# Design review: a nanobody against a Rhodococcus IS110 family transposase

The target was an IS110 family transposase from Rhodococcus, possibly a single domain of the protein. The site centred on an exposed strand, the loop leading into it and the neighbouring helices, combining a hydrophobic patch with a cluster of arginines.

Target sequence: MVENVWVGIDIGRHAHHAAAVDDSGAVLWSRRIRNDQAEIERLLERVADVESVVWAIDMTAPESSLLRGVLHSHHQQVRYVPGRAVHSMTGAFAGEGKTDARDAVVIAQTARLRSDLARVSIPDDVAIALEGL

Starting nanobody (VHH): QVQLQESGGGLVQAGGSLRLSCAASGSISDDALMGWYRQAPGKQRELVAVILVGLKQYADSVKGRFTISRDNAKNTVYLQMDSLRPEDTAVYYCNAQQPDEIDVDYWGQGTQVTVSS

Computed backbone of the complex, before any changes:
């Protein structure tokens, strides 16, 4: 059983990219999902055996509302990683063709290494939307 | 469908070097997570190294001795293993995860590395 996992999620309008890192910073998995409840729940299955999971997102805009709501309904911890912090850590990866995967890893690593990130609250309207699914 | 084939294993004396190769057949994306795992007899399979879009990460036990690299044009991932120790003796497996195939991991059949003292 893996004790601690950080899942970084690069938020997109129609799809997200999620990557998980362990205590040592090693990437455990990296997957793209559609922005729908069933696909988000498949991500939850990938960490079901983990003792402590912290989810990290790079925005709280409406594109993340379903993700945040599904994670909340499954009692998950969610943290916000400012976009400036993500850009600062990605450094000189210019020319990479698939930056979403890199960004997801950087988001996860940022959450692992920094304790000062803000917790993400779940608005009541998101909770109501999930009940209607 | 992706098939992975490892090569480059063998018997080597402690302090020596080996280079493992993992050739992927089929279409594999540039943002696939690829890596090396190893399993010694009676032990659980453990992570050795991973590479994702140029980001490289290693198990603590091999940092400074092993180097992972990927040649996208050849669909091949390498593990350069230097300063080998008897405890590095294991079957080494290549792994690939395509981002759009969330439930599927690809594994090679493994290559034996034996380090004699």
């Amino acid at each position: 059983m893996v004790e601690n996992v950080w899942v970084g999620i690069d938020i997109g309008r129609h799809a997200h990219h999620a990557a998980a890192v362990d205590d040592s910073g090693a990437v455990l998995w990296s997957r793209r999902i559609r922005n729908d409840q069933a696909e988000i729940e498949r991500l939850l299955e990938r960490v079901a055996d983990v003792e402590s999971v912290v989810w990290a997102i790079d925005m709280t805009a409406p594109e993340s509302s379903l993700l945040r709501g599904v994670l909340h309904s499954h009692h998950q911890q969610v943290r916000y990683v400012p976009g400036r912090a993500v850009h600062s850590m990605t450094g000189a990866f210019a020319g990479e063709g698939k930056t979403d995967a890199r960004d997801a890893v950087v988001i996860a690593q940022t959450a692992r290494l920094r304790s000062d990130l803000a917790r993400v609250s779940i608005p009541d309207d998101v909770a109501i939307a999930l009940e209607g699914l | 469908q992706v098939q992975l084939q490892e090569s480059g294993g063998g018997l080597v004396q402690a302090g020596g070097s080996l280079r493992l190769s993992c050739a992927a057949s089929g279409s594999i994306s540039d943002d696939a997570l690829m890596g090396w795992y190893r399993q010694a007899p009676g032990k659980q399979r453990e992570l050795v190294a991973v590479i994702l879009v140029g980001l490289k990460q290693y198990a603590d036990s091999v940092k400074g001795r092993f180097t992972i690299s990927r040649d996208n044009a050849k669909n091949t991932v390498y593990l350069q293993m230097d300063s080998l120790r008897p405890e590095d003796t294991a079957v080494y497996y290549c792994n690939a995860q395509q981002p759009d195939e969330i439930d599927v991991d690809y594994w090679g059949q493994g290559t034996q590395v034996t380090v004699s003292s």

Residues are numbered sequentially along each chain, not by an antibody scheme. All structures and effects on binding were computed predictions, and none was measured.

In the starting design, the first reference, CDR1 and CDR2 covered the target's Gly25 to Ser30, with CDR2 also reaching Phe93, Arg102 and Val105. CDR3 ran along the target strand at Arg31 and Arg32 and met the helix bearing Arg42 and Arg46.

## Round 1: D31L+D100Y

D31L+D100Y greatly weakened predicted binding. The binder's Asp31, in CDR1, had only grazed target His17 and Ala101, while Asp100, in CDR3, had formed a salt bridge with target Arg32. The variant could not be placed reliably. Removing negative charge beside an arginine-rich surface was a plausible cause, though the substitutions' effects could not be separated.

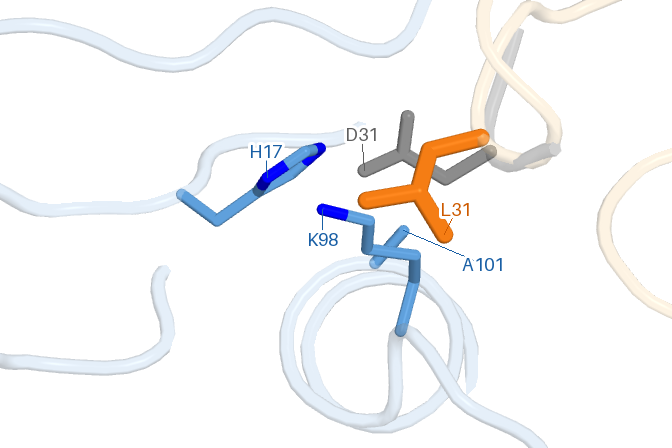
D31L overlaid on the reference pose, with the old side chain gray, the new one orange and target His17, Lys98 and Ala101 blue. The close-ups each come from a single predicted structure, whose polar contacts are dashed; the text goes by what most predictions agree on, which may be fewer bonds.

## Round 2: I102V

The I102V variant's predicted affinity was far lower than the reference's. Ile102, in CDR3, had rested against target Arg31 and Arg42 and hydrogen-bonded through its backbone to Arg46. With valine, no dependable binding mode emerged. Valine is only a methylene group smaller, which suggested that isoleucine's extra reach mattered for packing against the arginines' aliphatic stems.

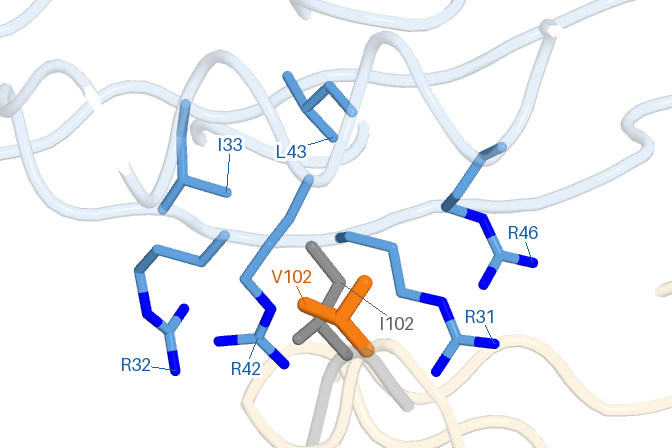
I102V among target Arg31, Ile33, Arg42 and Arg46.

## Round 3: D31S

By the model's reckoning, the D31S variant was a much weaker binder than the reference. Its position on the target was uncertain, and the marginal contact of the binder's Asp31 with target His17 and Ala101 did not explain so large a loss. Since serine is also small and polar, the missing negative charge may have been responsible.

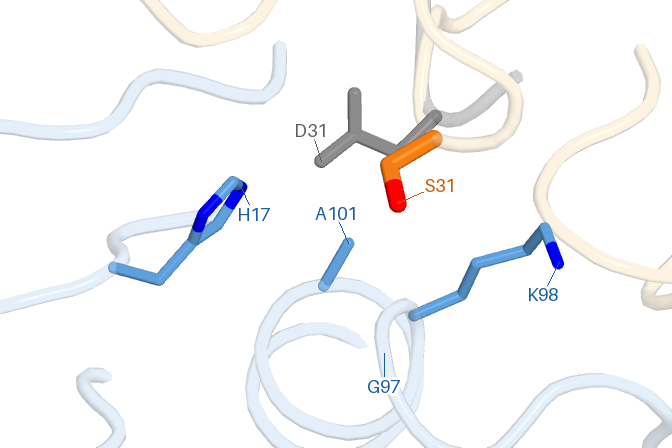
D31S near target His17, Gly97, Lys98 and Ala101.

## Round 4: E101D+D103A

The binder was changed by E101D+D103A, with essentially no net effect on computed binding, and the reference stayed. In CDR3, Asp101 kept the backbone hydrogen bond that glutamate had made to target Arg31. Ala103 gave up the salt bridge to target Arg42, and the binder's Leu55 lost contact with target Phe93. That bridge seemed dispensable, unless E101D offset its loss.

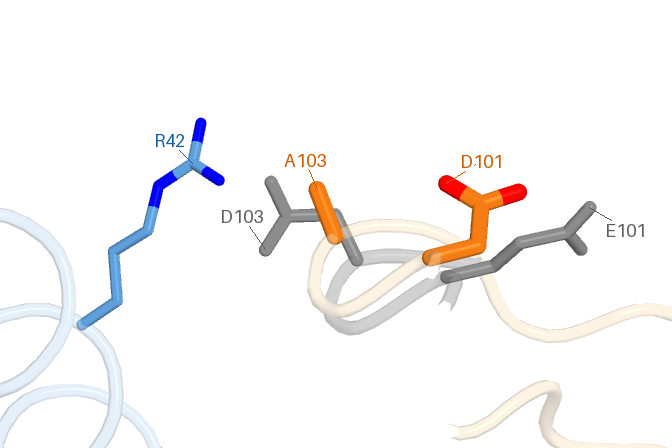
E101D+D103A with target Arg42.

## Round 5: D31S+Q97K

When D31S+Q97K was introduced, the predicted verdict was severe impairment. The binder's Gln97, in CDR3, had lain against target Trp29 and Arg31, hydrogen-bonding to Arg31 and the Leu28 backbone. No trustworthy complex was obtained for the variant. Lysine beside an arginine could be repulsive, but D31S had already caused a large loss alone, so Q97K could not be judged.

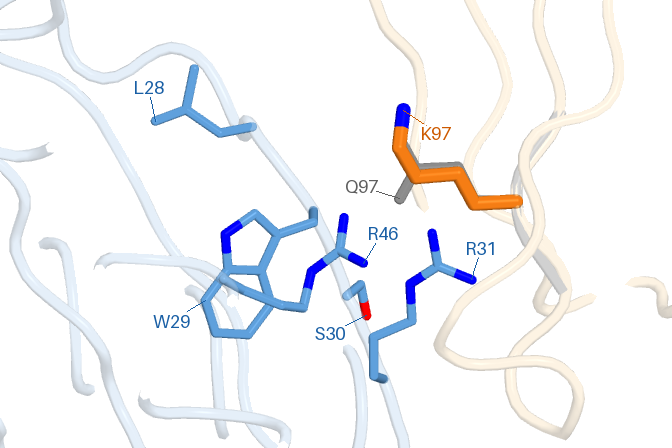
Q97K overlaid on the reference pose, beside target Leu28, Trp29, Arg31 and Arg46.

## Round 6: Q57L+V104Q

Q57L+V104Q sharply reduced modelled binding. Gln57, in CDR2, had sat against target Gly25 and Ala26, and the backbone of Val104, in CDR3, had hydrogen-bonded to target Arg31. The new contacts could not be resolved. Valine favors an extended backbone, so replacing it may have loosened CDR3, although Leu57 could equally have been at fault.

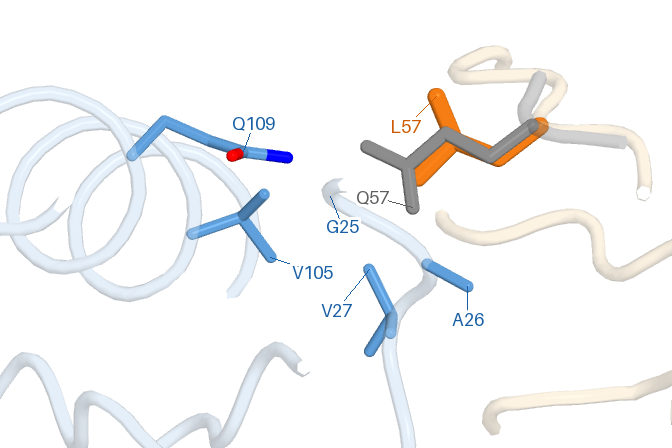
Q57L facing target Gly25, Ala26 and Val27.

## Round 7: L33Y+D105E

Compared with the reference, L33Y+D105E had a much lower expected affinity. Leu33, in CDR1, had covered target Val27 and Trp29, and Asp105, in CDR3, had paired with target Arg31. The variant found no convincing fit. Tyrosine may have crowded the hydrophobic patch, or the longer glutamate may have misplaced its charge.

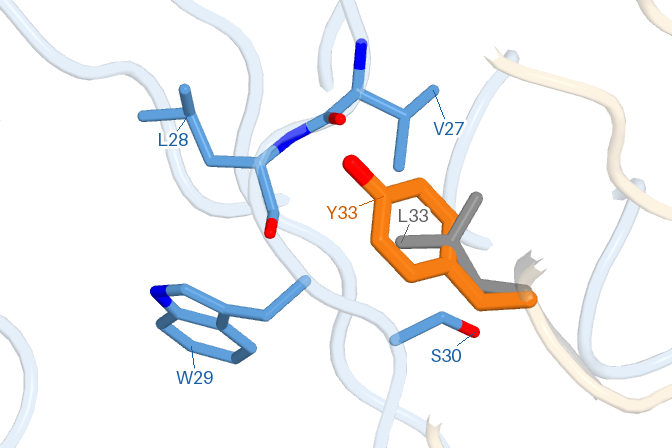
L33Y overlaid on the reference pose, against target Val27 to Ser30.

## Round 8: Q97W+P99Y

The model rated Q97W+P99Y a far weaker binder than the reference. The binder's Pro99 had nestled against target Arg32, the two backbones joined by a hydrogen bond, while Gln97 had bonded to target Leu28 and Arg31. The variant's placement was unreliable. Bulky aromatics might have obstructed this close approach to the strand, while also sacrificing glutamine's amide and proline's rigidity.

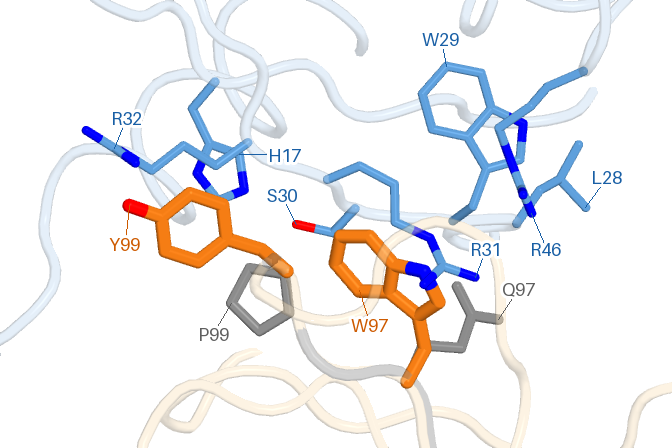
Q97W+P99Y overlaid on the reference pose, near target His17, Trp29, Arg31 and Arg32.

## Round 9: Q57F

The binder received Q57F, and enhanced predicted binding followed. Where its Gln57 had touched target Gly25 and Ala26, phenylalanine lay against Ala26 and Val27. Framework Leu47 also gained contact with target Ala26, and the binder's Ile102 with target Leu43. The ring probably suited this nonpolar loop better than an amide had. Q57F became the reference.

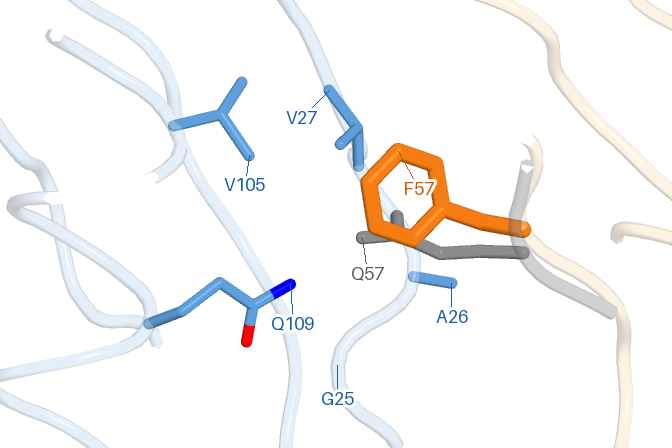
Q57F facing target Gly25, Ala26 and Val27.

## Round 10: K56E+E101D

With K56E+E101D added, the computed verdict was improvement. Neither lysine nor glutamate at CDR2 position 56 held a steady contact, and the binder's Asp101 retained the backbone bond to target Arg31. The contact between binder Ile102 and target Leu43 disappeared.

These contacts did not explain the gain. A more negative binder may have complemented the basic site, but neither substitution was tested alone. Both joined Q57F in the reference.

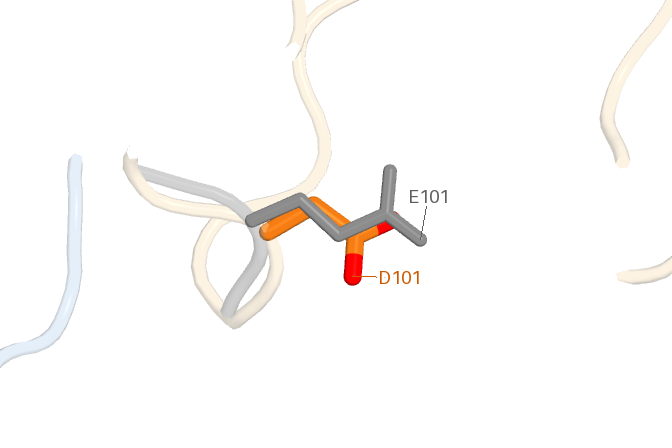
E101D, with no target residue close enough to be drawn.

## Round 11: D105S

D105S strongly weakened predicted binding. In the reference, the binder's Asp105 had formed salt bridges with target Arg31 and Arg46, whereas serine made no lasting contact. A bridge that binder Asp31 had by then formed with target Arg32 also vanished. Binder Ile102 gained a backbone bond to target Arg31, apparently poor compensation for a carboxylate linking the target's strand and helix.

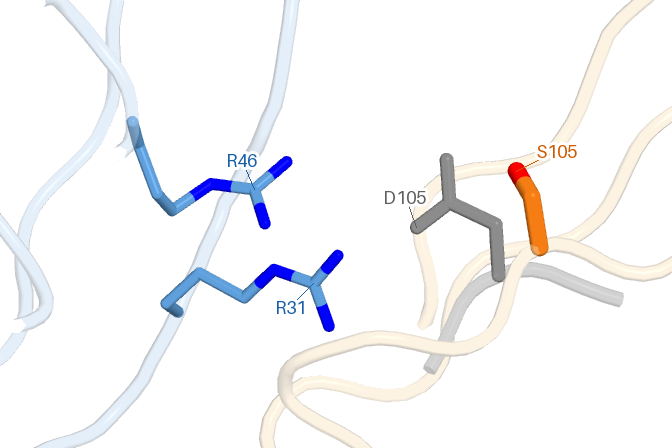
D105S with target Arg31 and Arg46.

## Round 12: L33N+Q98Y

The modelled affinity of L33N+Q98Y was far below the reference's. Binder Leu33 had contacted target Val27 and Trp29, and the backbone of Gln98, in CDR3, had bonded to target Arg31. No credible arrangement emerged for the variant. Polar asparagine would be a poor partner for that hydrophobic patch, though Tyr98 might also have disturbed CDR3.

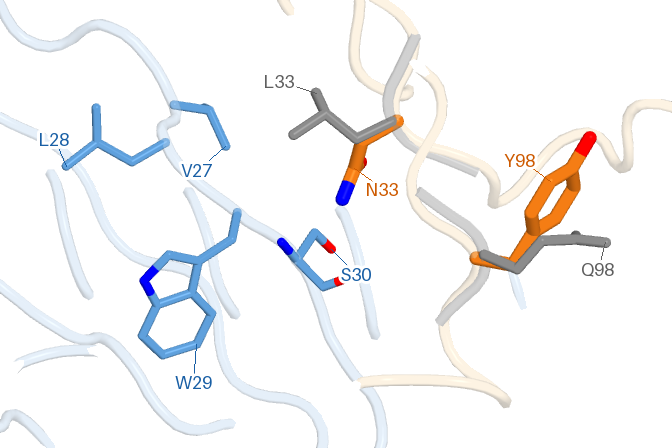
L33N+Q98Y overlaid on the reference pose, beside target Val27 to Ser30.

## Round 13: Q98N

By the model's estimate, Q98N was a stronger binder than the reference. Binder Gln98 had made a backbone hydrogen bond to target Arg31, which Asn98 merely brushed. Meanwhile, binder Ile102 exchanged its packing against Arg31 for a backbone bond to it. The benefit was probably indirect, with the shorter side chain letting CDR3 settle differently. Q98N was carried into the reference.

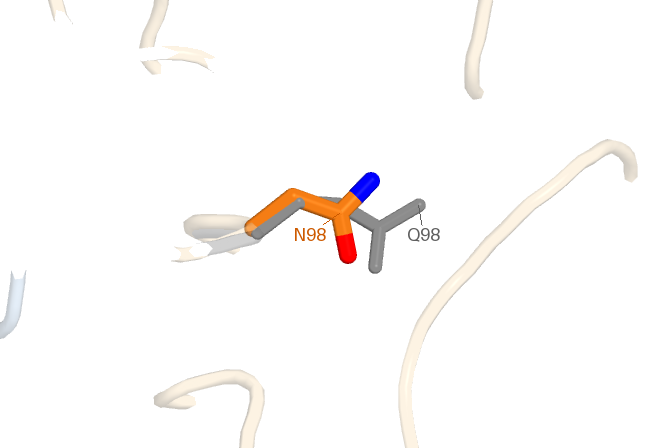
Q98N, with no target residue near enough to be shown.

## Round 14: D100W+V104E

The binder was altered by D100W+V104E, and a large predicted impairment followed. Its Trp100 leaned on target Arg32 in place of the salt bridge, while Glu104 preserved the backbone bond to target Arg31. Binder Gln97 lost its hydrogen bond to Arg31, and Pro99 came away from target His17 and Arg31.

New polar contacts, from binder Gln97, Asn98 and Asp101 to target Ser30, Arg31 and Arg42 respectively, did not make up the difference. As in round 1, losing Asp100 was a suspect, but its effect was not isolated.

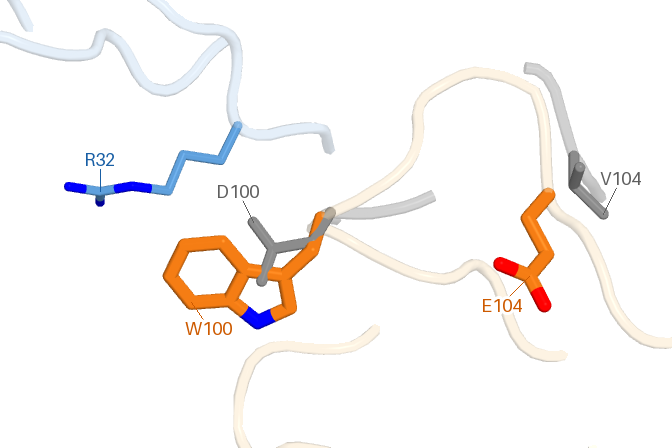
D100W+V104E with target Arg32.

## Round 15: I102Y

When I102Y was introduced, the verdict for modelled binding was impairment. Binder Ile102 had fitted against target Ile33, Glu39 and Arg42, with backbone bonds to Arg31 and Arg46. Of these, tyrosine kept only the Arg42 packing, adding hydrogen bonds to the backbone of target Arg42 and Leu43. Binder Leu55 gained contact with target Val105, but binder Asp103 and Asp105 lost their respective bridges to Arg42 and Arg46. The larger ring probably shifted CDR3 against the helix.

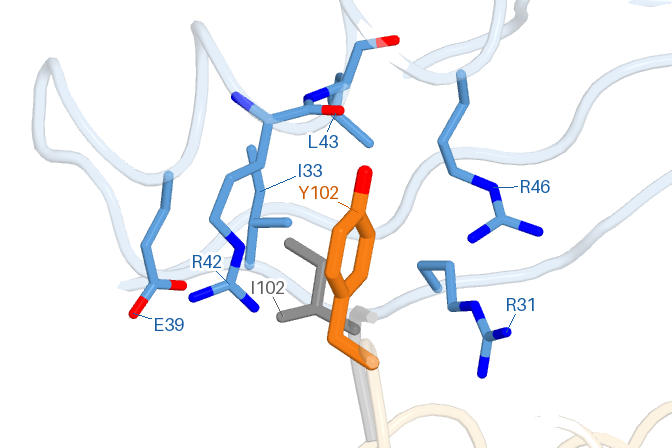
I102Y among target Ile33, Glu39, Arg42, Leu43 and Arg46.

## The best design

The best design carried K56E+Q57F+Q98N+E101D. It was predicted to bind far better than the starting nanobody, with a confidently modelled interface.

Final sequence: QVQLQESGGGLVQAGGSLRLSCAASGSISDDALMGWYRQAPGKQRELVAVILVGLEFYADSVKGRFTISRDNAKNTVYLQMDSLRPEDTAVYYCNAQNPDDIDVDYWGQGTQVTVSS

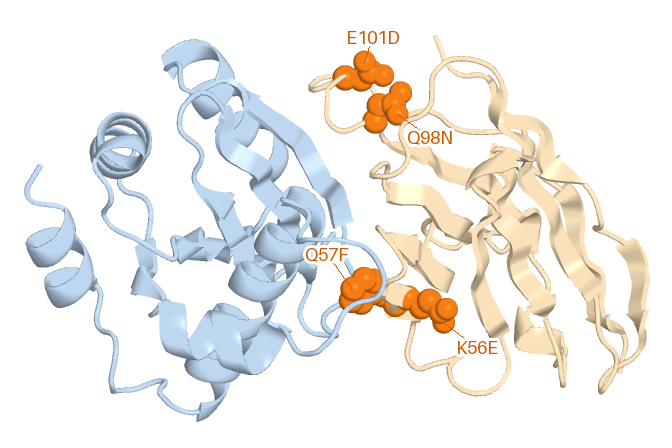
The whole final complex, with the target pale blue, the binder pale orange and the substituted side chains as orange spheres.

## What this target wants from a binder

The predictions favored an acidic CDR3 whose backbone hydrogen-bonded to target Arg31 and Arg32. The clearest charge requirements were binder Asp105, paired with target Arg31 and Arg46, and CDR1's Asp31, which ended up paired with target Arg32. Serine at either position was very costly. Binder Asp100 also looked worth keeping, while Asp103 seemed more negotiable.

At binder position 102, the model preferred isoleucine to both smaller valine and larger tyrosine. It favored Phe57 on the binder for covering target Ala26 and Val27, and asparagine over glutamine at binder position 98. The binder's Glu56 and Asp101 were supported only as a pair.

Binder Leu33, Gln97, Pro99 and Val104 were changed only in double substitutions, all predicted to bind far worse, so keeping them was the cautious reading. Overall, the predictions argued against neutralizing the key aspartates and against putting bulky aromatics into CDR3.